# Shaping a nanobody against a Pseudonocardia anti-anti-sigma factor

The surface we are looking at belongs to an anti-anti-sigma factor from Pseudonocardia. Our binder, a nanobody, covers a patch made of two strands, the proline-rich loop between them and a neighbouring helix.

The target, possibly one domain of the protein: MLTTAPQPVAAPEPDQLEVRLHSPTPEVVLMRVNGDLDVTTARALAARAGQQLLRAPHLVIDLTDVRFLGIRGLDTLRALHEQATATGTQVHLAAPHHAVRRPLRLSGLDQLLPTDSSAEMILARLATPHWPCSTTLPAR

The starting nanobody: EVQLVESGGGVVQPGGSLRLSCVASRIISSGNWMAWYRQTPGNQRDWLATILARGLIIYADSVKGRFTVSRDNAKNTVYLQMNSLRPEDTALYYCRDFWYGYWGQGTLVTVSS

A model of the two together, with the target as the first chain:
Amino acid sequence: MLTTAPQPVAAPEPDQLEVRLHSPTPEVVLMRVNGDLDVTTARALAARAGQQLLRAPHLVIDLTDVRFLGIRGLDTLRALHEQATATGTQVHLAAPHHAVRRPLRLSGLDQLLPTDSSAEMILARLATPHWPCSTTLPAR
Amino acid sequence: EVQLVESGGGVVQPGGSLRLSCVASRIISSGNWMAWYRQTPGNQRDWLATILARGLIIYADSVKGRFTVSRDNAKNTVYLQMNSLRPEDTALYYCRDFWYGYWGQGTLVTVSS
């Protein structure tokens, strides 16, 4: 009861990160983030995301409302990837904005954390395991 | 803030069909997701399906192919069409508002001869 998300997502204050947690399926935790990822807010993201790593096999971090992803944010996501690997959790990123996708690509982090343009696309991929184009596999 | 009312439950023979409705007192579209669950006595609620804001629907493996979810945003209603019903589908069926976590009171489905 006290841990529900009673407040709607609000516009971020400077130096604040708003996080909302949801369970769209039993196998996925969805973490919606609002605000920029700087040194202060990256620490809050790490703490909140780290708490989810043992709750489900998939953690989706929705960065749709994030307009800036700096080096501290990248370091945080990389550390989270390593923690998630240790617990058997896969972290996914929803990042529609170029200003967020480009740092992910340049750092190579998008090769470690599957990244899509929306949480809905990630959920679709997770819910309907499909063959990548190669899995309807010629070797069979 | 949001009231959810399920309806459409009843008694049906194996192999039969039912359509459940979930009516919300406020708009459930535009970034809000809805889900269907069911519960048998003595067990936890089982997730069945989630319908996303843009209409994508994710089904639990246990009901895929037999159950279909749809949404009518103009009526603030989500539907669960259940086909090829089996006795093990007997349960209290709930809908849930995703963003706020509200539950309806449930509608009973009994599948028996």

On the target, the strands present His22, Leu30 and Arg32, the loop includes Ser23 to Pro26, and the helix offers Glu120, Leu123, Ala124 and Ala127. The binder's CDR2 lies along the helix, its CDR3 reaches the strands, and its CDR1 residue Trp33 sits between them.

Nothing here is measured experimentally; structures and binding effects alike are computational predictions. Each candidate is built on the best design so far, the current lead, and compared with it.

## 1. Leu56Ile

Leu56Ile, in CDR2, is predicted to be advantageous and becomes the current lead. Both side chains rest against target Ala124, but binder Arg54 now forms a salt bridge with target Glu120. Branching closer to the backbone may subtly reposition the loop.

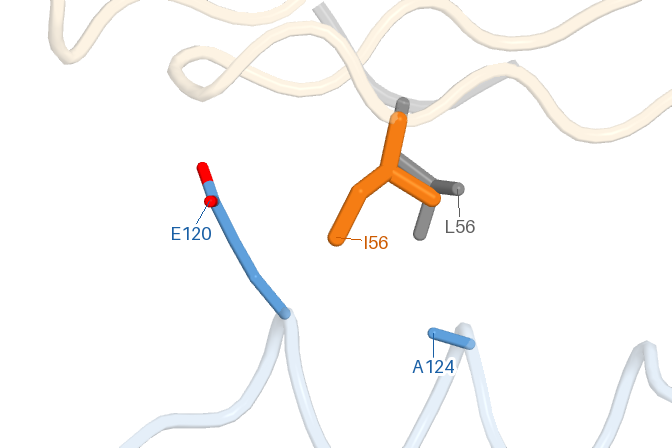
Leu56Ile, with the old side chain in gray, the new in orange, and target Glu120 and Ala124 in blue. These views use one predicted model apiece and draw its polar contacts as dashes; the discussion ignores those that don't recur across predictions.

## 2. Leu52Tyr + Trp99His

With Leu52Tyr + Trp99His, predicted binding is sharply reduced. In the current lead, CDR2's Leu52 touches target Glu120 and Leu123, while CDR3's Trp99 covers target His22, Leu30 and Arg32. The candidate cannot be placed reliably, and we cannot tell which edit is responsible.

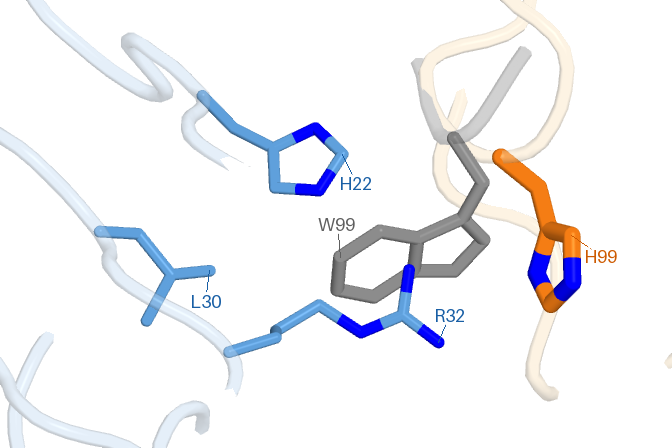
Trp99His, overlaid on the earlier pose beside target His22, Leu30 and Arg32.

## 3. Ala53Val + Ile56Leu

Ala53Val + Ile56Leu ranks far lower, with no dependable binding geometry. Binder position 56 simply returns to leucine, which already sat against target Ala124 at the start, so suspicion falls on valine. Binder Ala53 hydrogen-bonds to target Glu120 through its backbone, and a branched side chain may hinder that close approach.

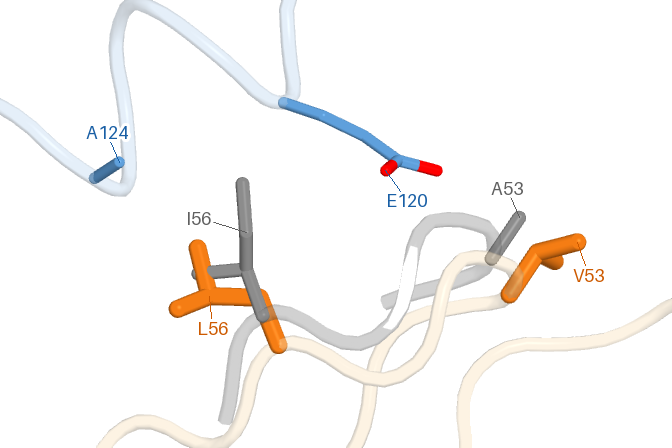
Ala53Val + Ile56Leu, with target Glu120 and Ala124.

## 4. Leu52Phe + Trp99Phe

Leu52Phe + Trp99Phe underperforms badly in silico. The leucine against the target helix grows, the tryptophan over the strands shrinks, and no convincing complex emerges. Both replacements are hydrophobic, which suggests that shape matters in at least one of these places.

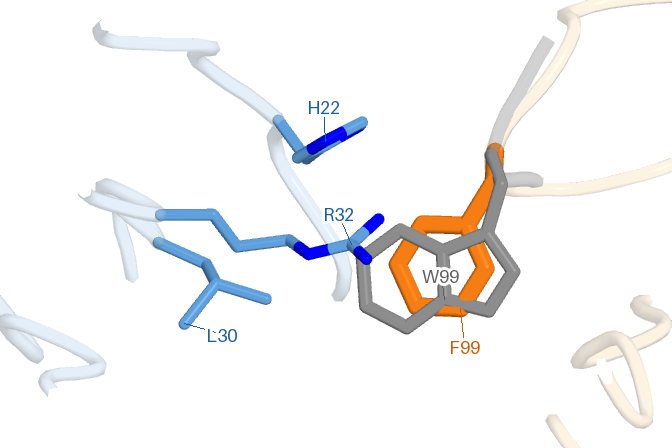
Trp99Phe, with target His22, Leu30 and Arg32.

## 5. Trp33Tyr

Trp33Tyr, in CDR1, is predicted to be severely damaging. In the current lead, this tryptophan lies against target Leu30, Glu120 and Leu123 and hydrogen-bonds to the glutamate. Tyrosine leaves the placement uncertain, probably because its single ring cannot reproduce that span from strand to helix.

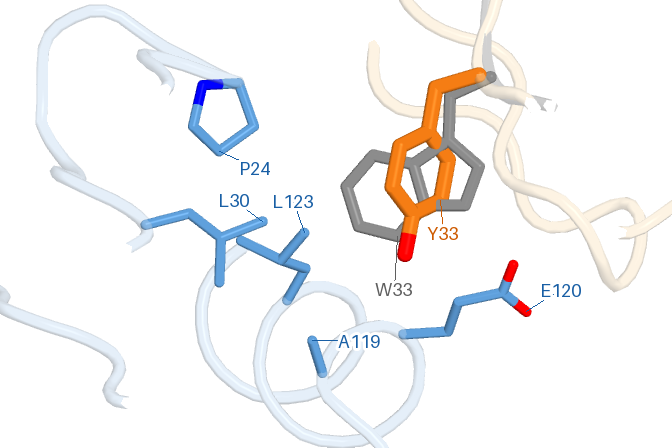
Trp33Tyr, overlaid on the earlier pose among target Pro24, Leu30, Ala119, Glu120 and Leu123.

## 6. Phe98Tyr

Phe98Tyr, in CDR3, ranks far below the current lead. The phenylalanine nestles against target His22, Ser23, Pro24 and Leu30, whereas the tyrosine version has no trustworthy fit. The only addition is a hydroxyl, whose length or polarity may be hard to accommodate here.

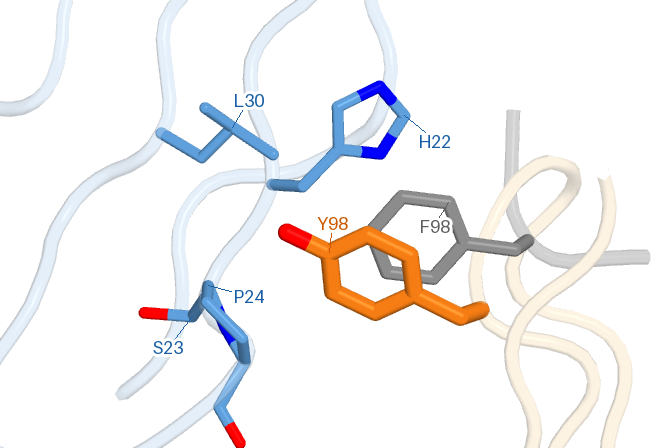
Phe98Tyr, with target His22, Ser23, Pro24 and Leu30.

## 7. Ile58Thr

Ile58Thr greatly reduces predicted binding. This CDR2 isoleucine joins the target's loop, at Thr25, to its helix, at Leu123 and Ala127. With threonine, no clear binding mode remains; the smaller, polar side chain likely covers this largely nonpolar spot poorly.

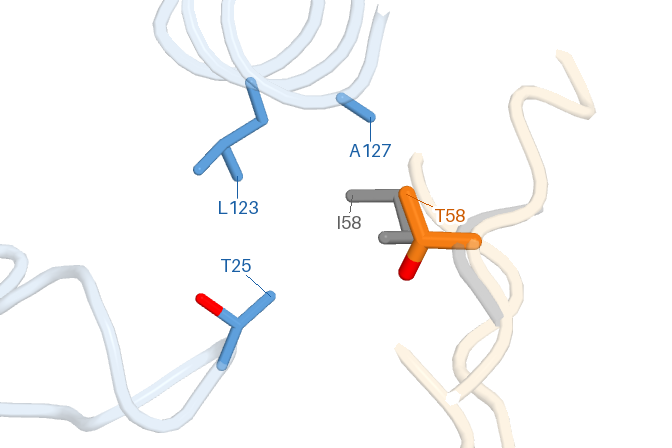
Ile58Thr, overlaid on the earlier pose near target Thr25, Leu123 and Ala127.

## 8. Leu52Tyr

Leu52Tyr alone underperforms by a wide margin in silico. Leucine fits against target Glu120 and Leu123, while tyrosine yields no reliable complex, perhaps because its ring crowds the helix. This edit could account for candidate 2, leaving the effect of Trp99His unknown.

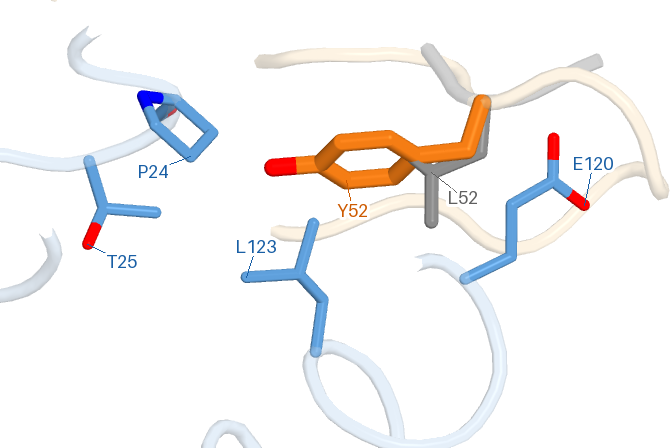
Leu52Tyr, overlaid on the earlier pose with target Pro24, Thr25, Glu120 and Leu123.

## 9. Leu52Thr + Ile56Gly

Leu52Thr + Ile56Gly is predicted to be highly damaging. These edits trim the side chains facing target Glu120, Leu123 and Ala124, and the binder's position becomes uncertain. Lost nonpolar surface and a floppier CDR2 are plausible causes, though we cannot separate the edits.

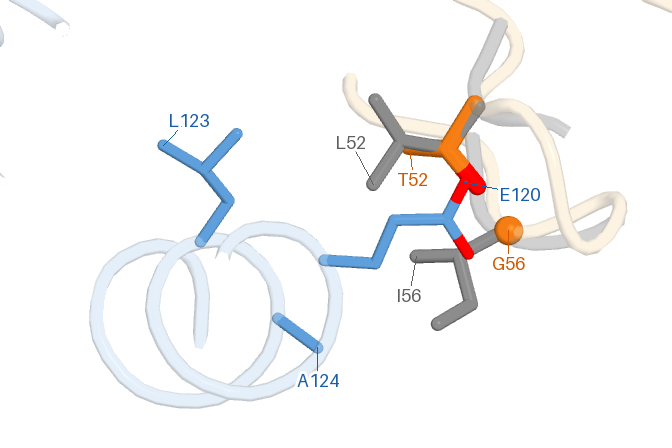
Leu52Thr + Ile56Gly, overlaid on the earlier pose along target Glu120, Leu123 and Ala124.

## 10. Ala53Gly + Arg54Ser

Ala53Gly + Arg54Ser outperforms the current lead in silico, and both edits are carried forward. Both CDR2 positions keep their backbone hydrogen bonds to target Glu120, while a hydrogen bond from serine replaces arginine's salt bridge. Small residues may cradle the carboxylate more comfortably, but the credit belongs to the pair.

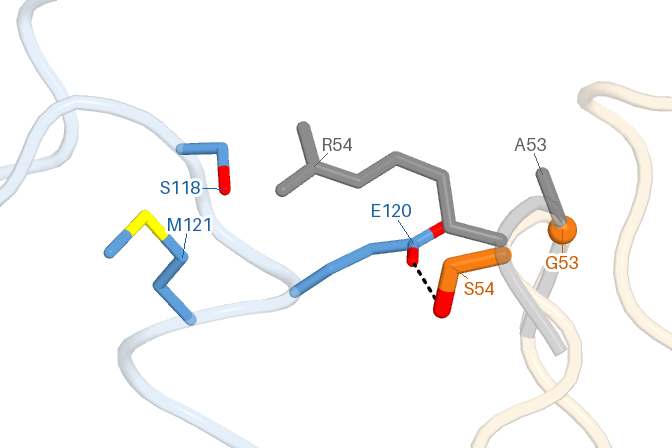
Ala53Gly + Arg54Ser, with target Ser118, Glu120 and Met121.

## 11. Leu52Tyr

Leu52Tyr, now beside binder Gly53 and Ser54, ranks far lower. Once more, we exchange leucine's contacts with target Glu120 and Leu123 for a complex too uncertain to interpret. Smaller neighbours apparently do not make the ring acceptable.

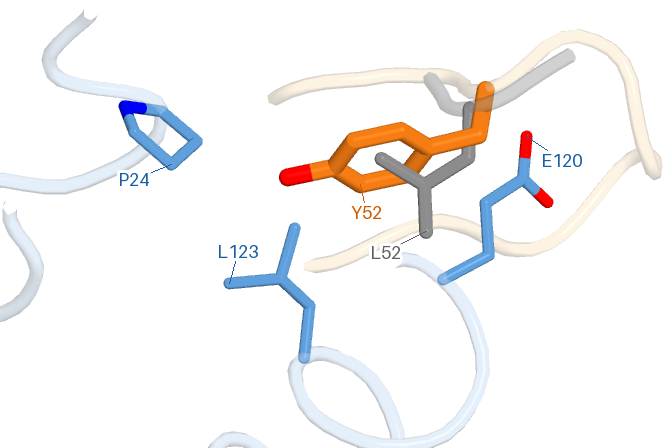
Leu52Tyr, overlaid on the earlier pose beside target Pro24, Glu120 and Leu123.

## 12. Gly101Ile

With Gly101Ile, predicted binding is reduced. Neither residue at this CDR3 position makes lasting contact with the target, yet the binder shifts. The contacts do not explain the result, though losing glycine's flexibility might reshape the loop.

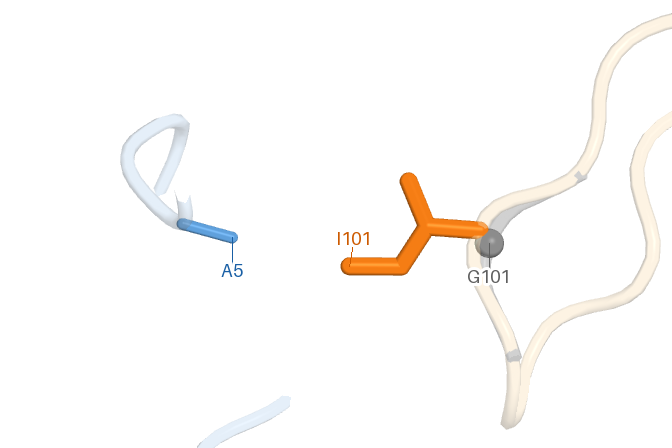
Gly101Ile and target Ala5, with the old binder overlaid on the new pose.

## 13. Trp99Gln

Trp99Gln is predicted to be strongly damaging. Tryptophan spreads over target His22, Leu30 and Arg32, whereas glutamine finds no consistent partner and the binder moves. A broad aromatic face suits histidine and arginine, and a flexible amide is probably a poor substitute.

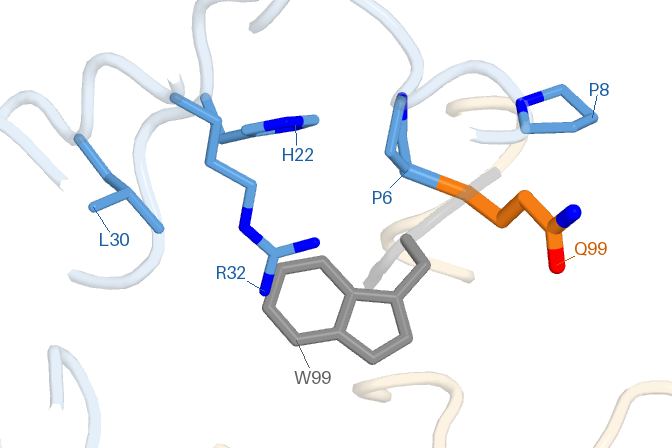
Trp99Gln, with target Pro6, Pro8, His22, Leu30 and Arg32.

## 14. Ser54Ile + Tyr102Glu

Ser54Ile + Tyr102Glu underperforms heavily in silico. Binder Ile54 touches target Glu120 and keeps the backbone hydrogen bond, but cannot supply the one from serine's hydroxyl. In CDR3, Tyr102 only grazes target Ala5, and Glu102 has no stable contact. The binder also shifts, and its Phe98 loses target Leu30. Either edit could contribute.

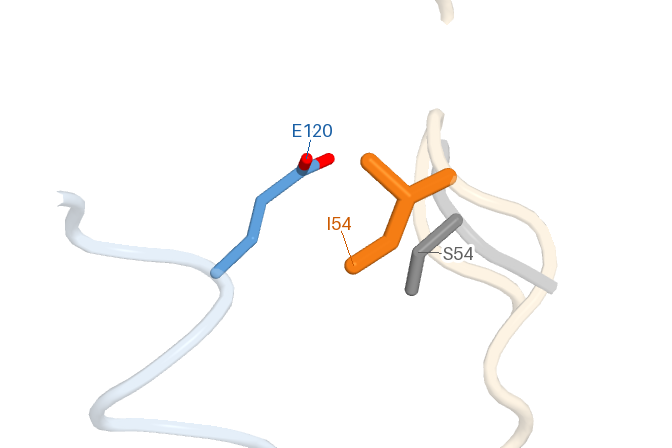
Ser54Ile, with target Glu120.

## 15. Phe98Ile

Phe98Ile greatly improves predicted binding and joins the current lead. Phenylalanine leans on target His22, Pro24 and Leu30; isoleucine keeps only the Pro24 packing, but the backbones of binder Ile98 and Trp99 now both hydrogen-bond to target His22. The smaller, branched side chain may let CDR3 settle closer to the strand.

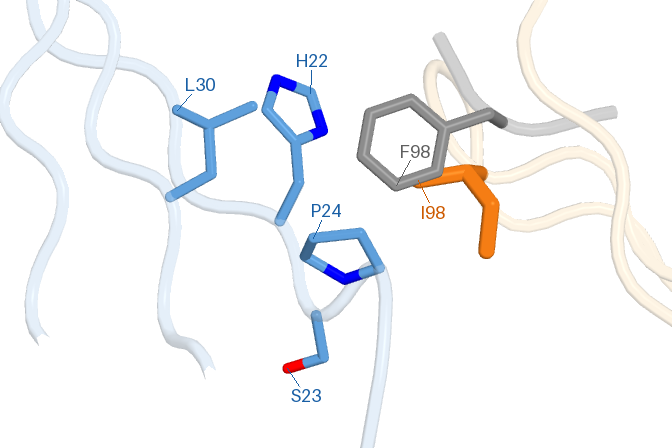
Phe98Ile, with target His22, Ser23, Pro24 and Leu30.

## 16. Ile98Tyr

Ile98Tyr ranks far lower, so isoleucine stays. Tyrosine touches target Ser23 and Pro24 and hydrogen-bonds to the Ser23 backbone, but binder positions 98 and 99 both lose their backbone bonds to target His22. The new bond apparently cannot repay that loss.

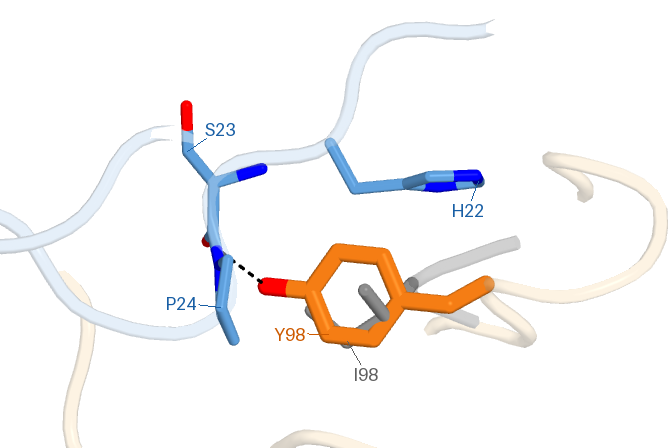
Ile98Tyr, with target His22, Ser23 and Pro24.

## What this target wants from a binder

The best design overall is candidate 15, carrying Ala53Gly + Arg54Ser + Leu56Ile + Phe98Ile. It ranks far higher than the start, and its interface is predicted with confidence.

Its sequence: EVQLVESGGGVVQPGGSLRLSCVASRIISSGNWMAWYRQTPGNQRDWLATILGSGIIIYADSVKGRFTVSRDNAKNTVYLQMNSLRPEDTALYYCRDIWYGYWGQGTLVTVSS

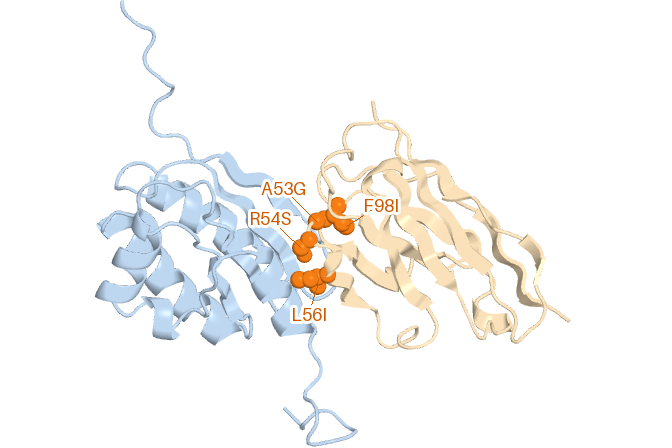
The whole final complex, with the target in pale blue, the binder in pale orange and the side chains that differ from the start as orange spheres.

Along the target helix, the predictions favor medium-sized aliphatic side chains: binder Leu52, Ile56 and Ile58. Around target Glu120, they favor a compact turn of binder Gly53 and Ser54, offering backbone and hydroxyl hydrogen bonds with no need for a positive charge there.

They also favor tryptophan at binder position 33, spanning strand and helix, and at 99, over target His22 and Arg32. At binder position 98 they prefer isoleucine, with which the CDR3 backbone bonds to target His22. Binder Trp47 rests on target Thr25 and Pro26, and binder Thr50 bonds to the backbone of target Pro24, although no candidate tests either.

In the binder, the predictions argue against tyrosine at 33, 52 or 98, threonine at 58, glutamine at 99, isoleucine at 101 and probably valine at 53. What they favor overall is close nonpolar coverage, with side chains compact enough in the right places for the binder's backbone to reach the target's His22 and Glu120.